# Antibody substitutions against a phage tail protein

The target, a phage tail protein: MAETFNNASVKLTTTSATDIYQAPTGNAADRAIVLSCLVANVDGTNNADITITVTDGSNNVLSTLASTITVPADASLEVIANKLILKQSQKVRATASAANDLEVTLSALEITV

The starting antibody Fv, numbered sequentially along each chain: VH: QVQLVQSGAEVKKPGSSVKVSCKASGYTFTRYPIHWVRQAPGQGLEWMGWIFLLFDEEQYNEKFKGRVTITADKSTSTAYMELSSLRSEDTAVYYCARITRYSSYWGQGTTVTVSS VL: DIQMTQSPSSLSASVGDRVTITCKASQNIDKYLAWYQQKPGKAPKSLISSATSLQSGVPSRFSGSGSGTDFTLTISSLQPEDFATYFCQQPYGKTVTFGQGTKVEIK

Here is the predicted structure of the unmutated complex.
């Protein structure tokens, strides 16, 4: 078993659903423990809404962690209240209400077997 | 060195249950899934399921859903596979295995014979 | 789930022959394919992992190739101890599946 810390940093430049992070894919027993998922609004003037979902590897939504939650101008939002376990190939995806306002930083511990 | 040592051969009647044990040593037991795989005489390998104690998870082959239960005891580093409602076609060698993307370690196998 | 189809089901060969066994996955499994050798009355033995990685203690006459859906095990010069059944296996899918096996017999 290997344990690897990883992160993803994504600027949301469109209003389309965007891949933030995908758990390891090589073994059905592979997992990722998402330690944090921070959404920052870097627009000094405008609020923007964030939707955060957990999907399978084919982008089918399994659950919604945040649905159109407002991130005020210059503020940030932690989406993960406790650790989130992703099964093999599952993703965290993000959708912003406005382009170029929101940035997402995700930290994970990957467990591969 | 990684070792998986299984319980001894069993002779069972149709309709009964069997519970096979697999004692692991030489590694941190909870950090790897343990798989159960069977092989009927003259046949290929058939995956039954796995248990992964680190995440308290089990996965089963749907063919055996409802008849197979996989458990483990971390204090003794022992995995168990119980197969219920036995039929003659369940006659096979049952293996436990630690399978990763890099290597596998197999128990010696447990022969289960189902006959009247 | 992901089906693994091996070819051939059996073959007869002589010591020194080059032997090729193929395994086809029903969907893309990237490089995540293992090869096993099994002798009668014994548990399977891992030969190759991740399509190409030779296991410790396995002779260099064994080699693996392929990715995606098509994989090959090659024995470059067959030895007397290589007469066995060979299985491919994938851990990539939600369920683990094995090929049906290829029996390599003395001609």
């Amino acid at each position: 078993m290997a344990e690897t810390f990883n992160n993803a940093s994504v600027k949301l430049t469109t209003t389309s659903a965007t891949d933030i992070y995908q758990a390891p894919t090589g073994n059905a027993a592979d997992r990722a423990i998402v330690l944090s998922c921070l959404v920052a609004n870097v627009d000094g003037t405008n609020n923007a809404d964030i939707t955060i979902t957990v999907t399978d590897g084919s982008n089918n939504v399994l659950s919604t962690l945040a649905s159109t939650i407002t991130v005020p101008a210059d503020a940030s939002l932690e989406v993960i209240a406790n650790k989130l376990i992703l099964k093999q190939s599952q993703k965290v995806r993000a959708t912003a209400s406005a382009a170029n306002d929101l940035e997402v930083t995700l930290s994970a511990l990957e467990i591969t077997v | 060195q990684v070792q998986l040592v299984q319980s001894g051969a069993e002779v069972k009647k149709p309709g009964s249950s069997v519970k096979v044990s697999c004692k692991a040593s030489g590694y941190t037991f909870t950090r790897y899934p343990i798989h159960w795989v069977r092989q009927a005489p003259g046949q290929g390998l058939e995956w039954m399921g796995w248990i992964f104690l680190l995440f308290d998870e089990e996965q089963y082959n749907e063919k055996f859903k409802g008849r197979v239960t996989i458990t483990a005891d971390k204090s003794t580093s022992t995995a168990y596979m119980e197969l219920s409602s036995l039929r003659s076609e369940d006659t096979a060698v049952y293996y436990c295995a630690r399978i990763t993307r890099y290597s596998s370690y197999w128990g010696q196998g447990t022969t289960v014979t189902v006959s009247s | 789930d992901i089906q693994m189809t091996q070819s051939p089901s059996s073959l007869s060969a002589s010591v020194g022959d080059r032997v090729t066994i193929t395994c086809k996955a029903s969907q893309n499994i990237d490089k995540y394919l293992a090869w096993y050798q099994q002798k009668p009355g014994k548990a399977p033995k891992s030969l190759i992992s991740s399509a190409t990685s030779l296991q410790s203690g396995v002779p260099s006459r064994f080699s693996g190739s392929g990715s995606g859906t098509d994989f090959t095990l090659t024995i470059s010069s067959l030895q007397p101890e290589d007469f066995a059944t060979y299985f491919c296996q994938q851990p990539y899918g939600k369920t683990v599946t094995f090929g049906q096996g290829t029996k390599v017999e003395i001609k």

All structures here, and all gains, losses and neutral effects, are computed rather than measured.

## Heavy F55G, light Y92Q

Heavy F55 rests against target R31, I85 and I111; light Y92 contacts target T25, G26 and Q88. What is this variant's effect on binding?

Prediction: None, so the starting design remains the reference. Heavy G55 only grazes target R31, while light Q92 hydrogen-bonds to target T25's backbone, possibly offsetting the lost ring.

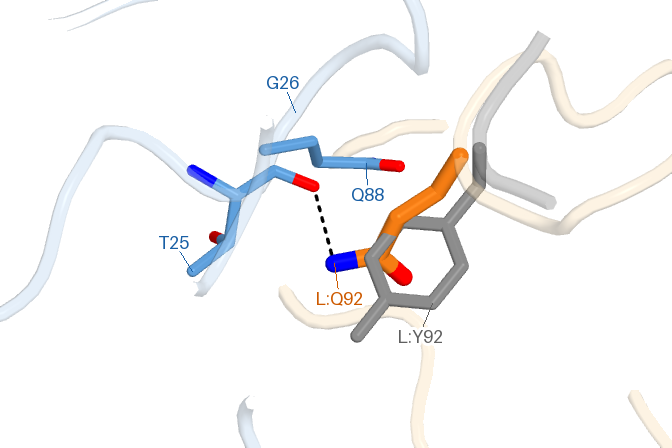
Light Y92Q near target T25, G26 and Q88, with the old side chain gray, the new orange and the target blue. Throughout, dashed lines are the polar contacts of just the one model drawn; some don't hold up in repeat predictions, and the text doesn't count them.

## Heavy P33F, heavy L54I, light Y32L

Heavy P33 touches target V113, heavy L54 target M1 and I111, and light Y32 target G26. Would these substitutions improve the binder?

Prediction: Probably not; it looks far worse. No reliable complex emerges. Phenylalanine may be too bulky for proline's place.

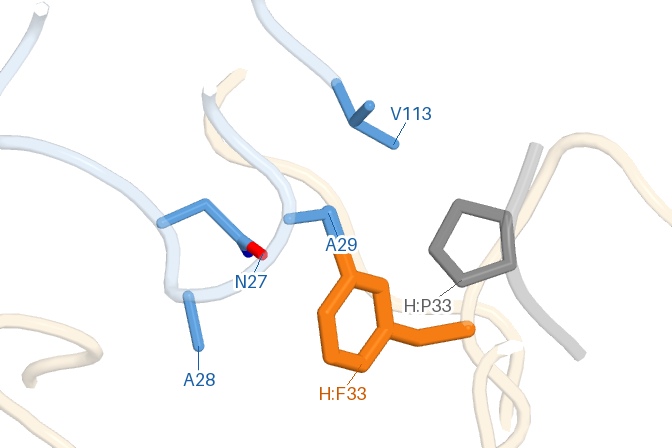
Heavy P33F near target A29 and V113.

## Heavy P33R, F52L, I99F

Heavy P33 meets target V113, heavy F52 meets target A29, and heavy I99 has no stable contact. How would engagement change?

Prediction: It weakens greatly, leaving the binder's placement uncertain. Crowding at heavy 33 is again plausible, though not isolated.

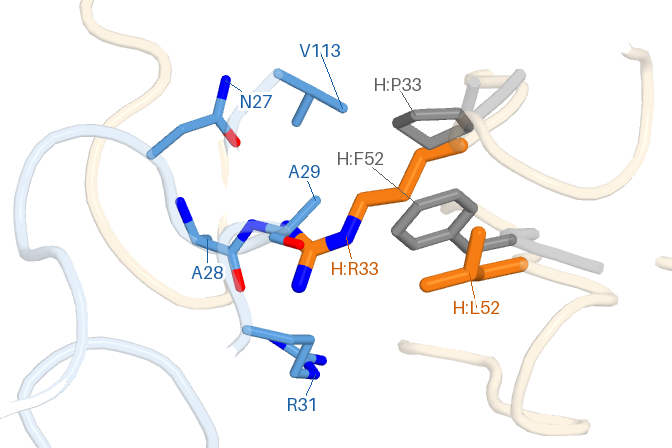
Heavy P33R and F52L near target A29 and V113, overlaid on the reference pose.

## Heavy E57M, light Y92F, light K94R

Heavy E57 forms a salt bridge with target R31, light Y92 contacts target T25, G26 and Q88, and light K94 grazes target A28. True or false: this variant costs binding.

Prediction: True, binding is lost. Heavy M57 touches target A29 and R31 but cannot pair charges, a likely cost. Light F92 also loses target T25.

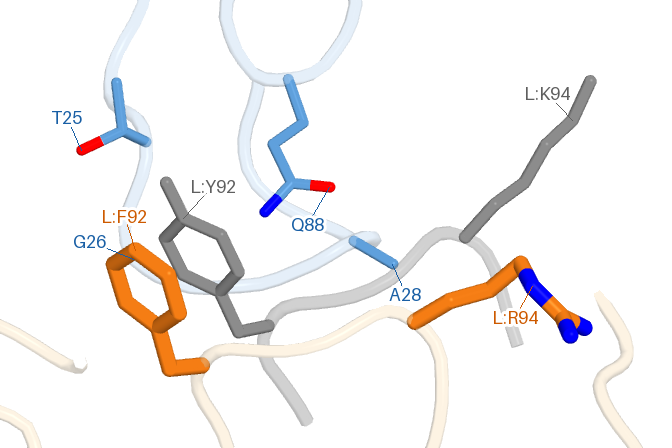
Light Y92F and K94R near target G26, A28 and Q88.

## Heavy R101Y, light G93L

Heavy R101, in CDR-H3, pairs with target D30, touches G26 and T112, and hydrogen-bonds to V113's backbone. Light G93 brushes target A28. Is the variant affinity-enhancing, affinity-reducing or affinity-neutral?

Prediction: Strongly affinity-reducing, with no dependable binding mode. Tyrosine cannot replace arginine's salt bridge, though light L93 may share the blame.

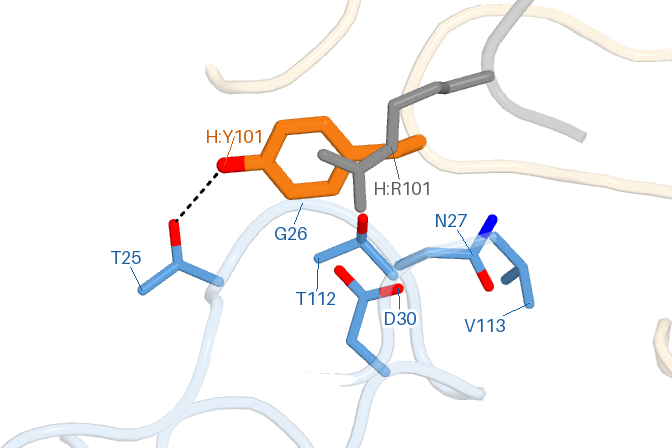
Heavy R101Y near target D30, T112 and V113.

## Heavy F52Y, Y102W

Heavy F52 lies against target A29; heavy Y102, in CDR-H3, has no stable contact. What is the effect on binding?

Prediction: A large improvement, making this the reference. Heavy Y52 keeps target A29, while W102 reaches target M1, A2, T112 and V113. The broad indole plausibly helps by covering both ends of the target chain.

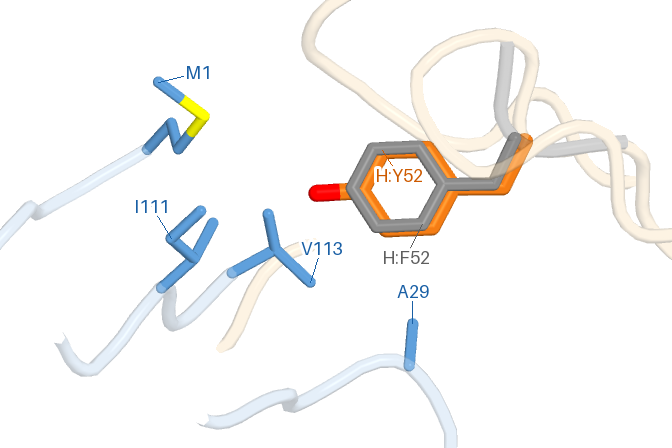
Heavy F52Y near target A29 and V113.

## Heavy R31Q, T100R

Heavy R31 contacts target M1, and heavy T100 target V113. Would this pair improve the binder?

Prediction: Probably not; it looks worse. Both contacts persist, but heavy W102 loses target M1, A2 and T112. The long arginine may dislodge the nearby tryptophan.

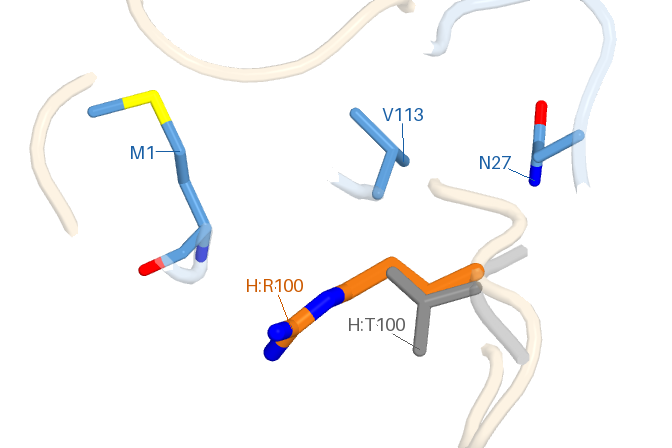
Heavy T100R near target M1 and V113.

## Heavy R31Y, heavy Y32T, heavy L54F, light P91I

Heavy R31 and Y32 touch target M1, with Y32 hydrogen-bonding to its backbone. Heavy L54 meets target I111, and light P91 shares a backbone hydrogen bond with target A28. How would engagement change?

Prediction: It weakens, although heavy F54 adds target M1 and light I91 adds target N27. The shorter heavy T32 loses the hydrogen bond, one possible cause.

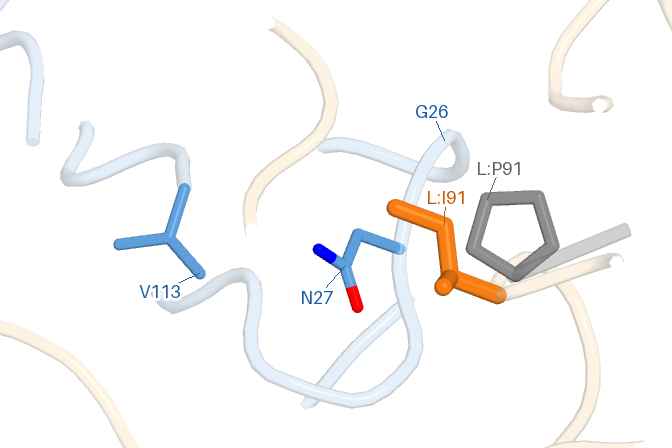
Light P91I near target G26 and N27.

## Heavy E57D, light Y32F

Heavy E57 pairs with target R31; light Y32 rests on target G26. True or false: this variant costs binding.

Prediction: False; binding is about the same, and the reference stands. Aspartate keeps the salt bridge and phenylalanine the ring contact, so the chemistry changes little.

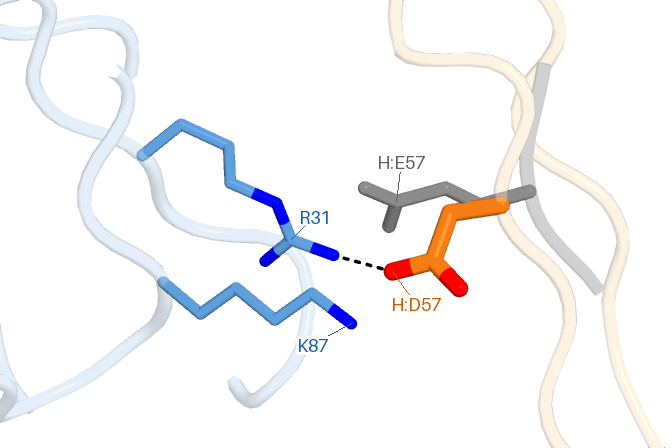
Heavy E57D near target R31 and K87.

## Heavy Q59L, light P91D, light G93R

Heavy Q59 has no stable contact. In CDR-L3, light P91 bonds to target A28's backbone and light G93 brushes that residue. Is the variant affinity-enhancing, affinity-reducing or affinity-neutral?

Prediction: Affinity-enhancing, and it becomes the reference. Light D91 hydrogen-bonds to target N27. Light R93 forms backbone hydrogen bonds with target G26 and A28 and leans on Q88, while heavy L59 only grazes A28. A closer polar fit to this target loop probably helps.

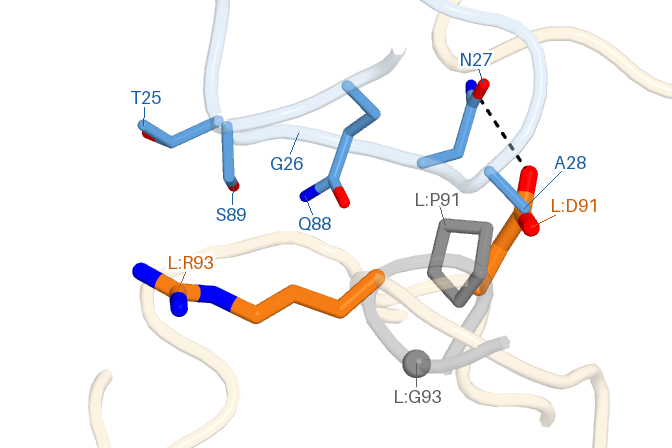
Light G93R and P91D near target G26, N27, A28 and Q88.

## Heavy Y32W, heavy P33L, heavy R101Q, light Y92I

Heavy Y32 holds target M1, heavy P33 target V113, heavy R101 target D30, T112 and V113, and light Y92 target G26. What is the effect on binding?

Prediction: A steep decline, with no trustworthy complex. Losing the charge at heavy 101 or enlarging heavy 33 could each contribute.

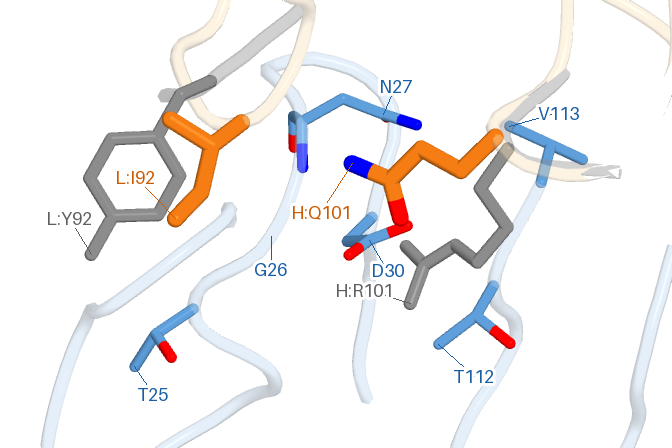
Heavy R101Q and light Y92I near target G26, D30 and V113, overlaid on the reference pose.

## Heavy W102D, light R93G

Heavy W102 covers target M1, A2, T112 and V113; light R93 holds target G26, A28 and Q88. Would this pair improve the binder?

Prediction: Probably not; it looks far worse. Heavy D102 makes no lasting contact, and light G93 only skims target A28 and Q88. A small, charged aspartate seems ill-suited to the largely nonpolar chain ends.

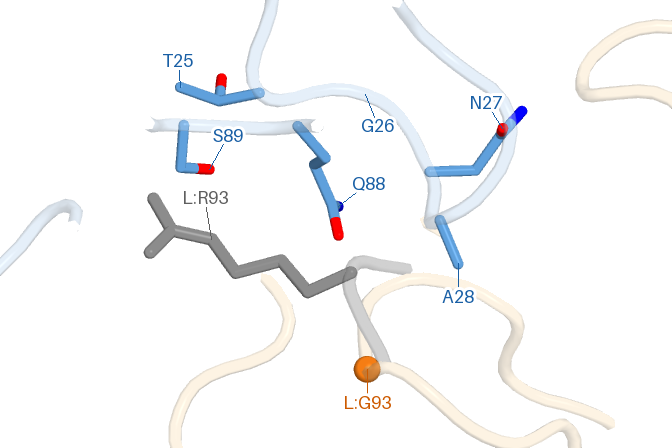
Light R93G near target G26, A28 and Q88.

## Heavy I34M, heavy E57D, light K31N, light Y32F

Heavy I34 and light K31 have no stable contacts. Heavy E57 pairs with target R31 and K87, and light Y32 touches target G26. How would engagement change?

Prediction: It strengthens, and this variant becomes the reference. The substituted positions keep the same contacts, while light R93's backbone gains a hydrogen bond to target Q88. Contacts explain little here, and heavy E57D with light Y32F was neutral earlier.

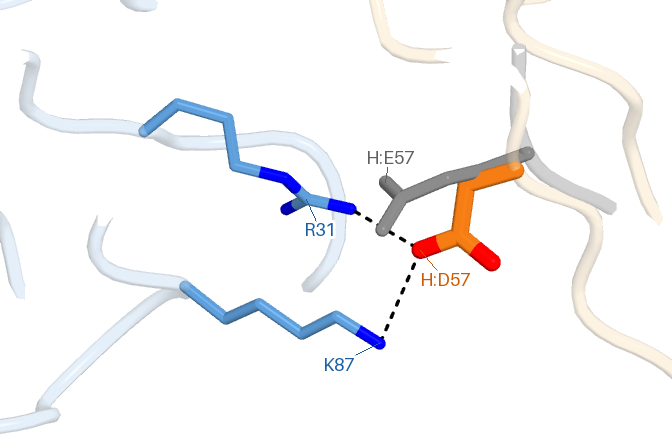
Heavy E57D near target R31 and K87.

## Light D91I, R93G

Light D91 touches target N27; light R93 hydrogen-bonds to target T25, G26, A28 and Q88. True or false: this variant costs binding.

Prediction: True, binding is lost. Both replacements only skim the target. Light Y92 regains a bond to target Q88, apparently too little to replace R93's network.

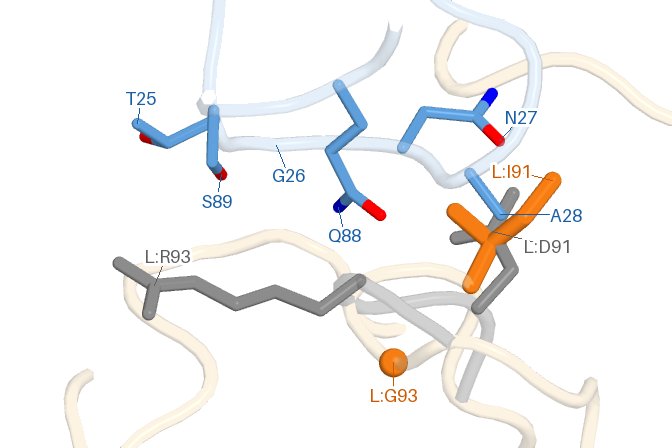
Light R93G and D91I near target G26, N27, A28 and Q88.

## Heavy R31F, heavy W50Y, heavy F55Q, light D91S

Heavy R31 touches target M1 and pairs with E3. Heavy W50 covers target A28 and A29, heavy F55 target R31, I85 and I111, and light D91 target N27. Is the variant affinity-enhancing, affinity-reducing or affinity-neutral?

Prediction: Strongly affinity-reducing. The binder shifts: heavy F31 finds hydrophobic partners, but Y50 loses contact, Q55 keeps only target R31, and heavy D57's salt bridges break. These losses probably outweigh the new packing.

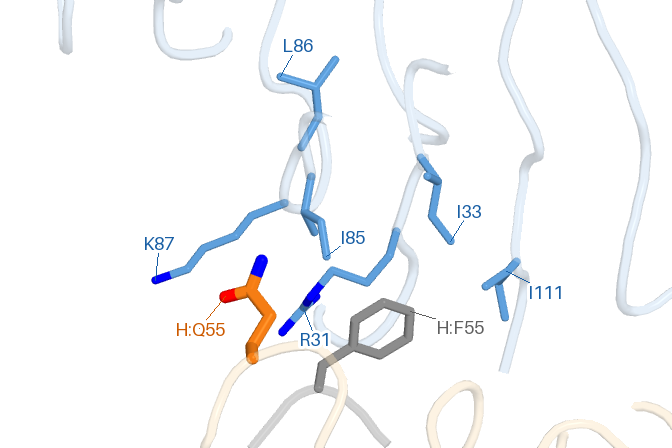
Heavy F55Q near target R31, I85 and I111.

## Heavy Y32T, F55L, T100S, W102Y

Heavy Y32 hydrogen-bonds to target M1, and heavy F55 meets target R31, I85 and I111. Heavy T100 touches target V113, and heavy W102 covers both target termini. What is the effect on binding?

Prediction: A large decline. Heavy Y102 keeps tryptophan's partners and hydrogen-bonds to target T112, but heavy T32 loses its bond and L55 moves to target I85 and K87. Shrinking these side chains together may loosen the fit.

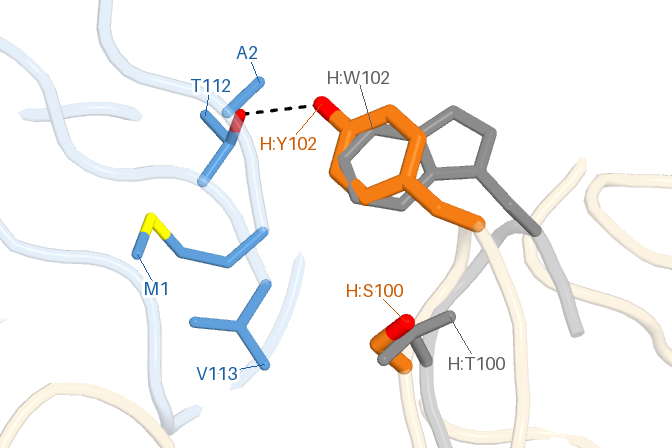
Heavy W102Y and T100S near target M1, A2, T112 and V113.

## What the predictions favor

The best design, predicted to bind far better than the start, carries heavy I34M, F52Y, E57D, Q59L and Y102W with light K31N, Y32F, P91D and G93R: VH: QVQLVQSGAEVKKPGSSVKVSCKASGYTFTRYPMHWVRQAPGQGLEWMGWIYLLFDDELYNEKFKGRVTITADKSTSTAYMELSSLRSEDTAVYYCARITRWSSYWGQGTTVTVSS VL: DIQMTQSPSSLSASVGDRVTITCKASQNIDNFLAWYQQKPGKAPKSLISSATSLQSGVPSRFSGSGSGTDFTLTISSLQPEDFATYFCQQDYRKTVTFGQGTKVEIK

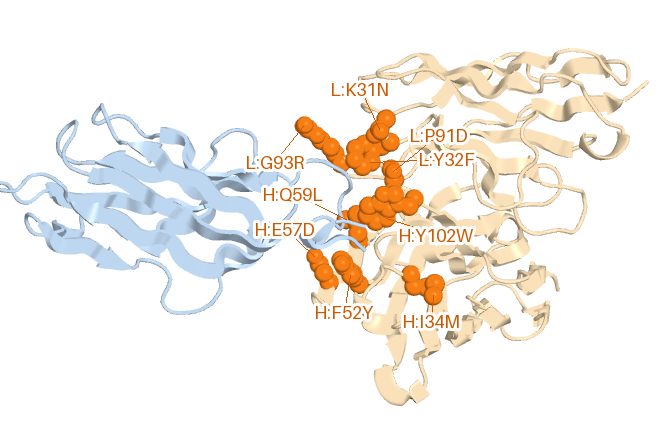
The final complex, with the target pale blue, the binder pale orange and the changed side chains as orange spheres.

Substitutions always come in groups, so single-position preferences are inferences. The predictions favor tryptophan at heavy 102 over the target's chain ends, with tyrosine at heavy 32 bonding to M1. They favor complementary charges: heavy R101 against target D30, heavy D57 against target R31 and K87, and heavy R31 against target E3.

Along the target's T25–A29 loop, they favor polar light D91 and R93, flanked by aromatic rings at heavy 50 and 52 and light 32. Heavy F55 covers target I85 and I111, although one variant tolerates its loss.

They argue against enlarging heavy P33 or T100 beside target V113, removing the charge at heavy 57 or 101, and shrinking heavy W102 or light R93.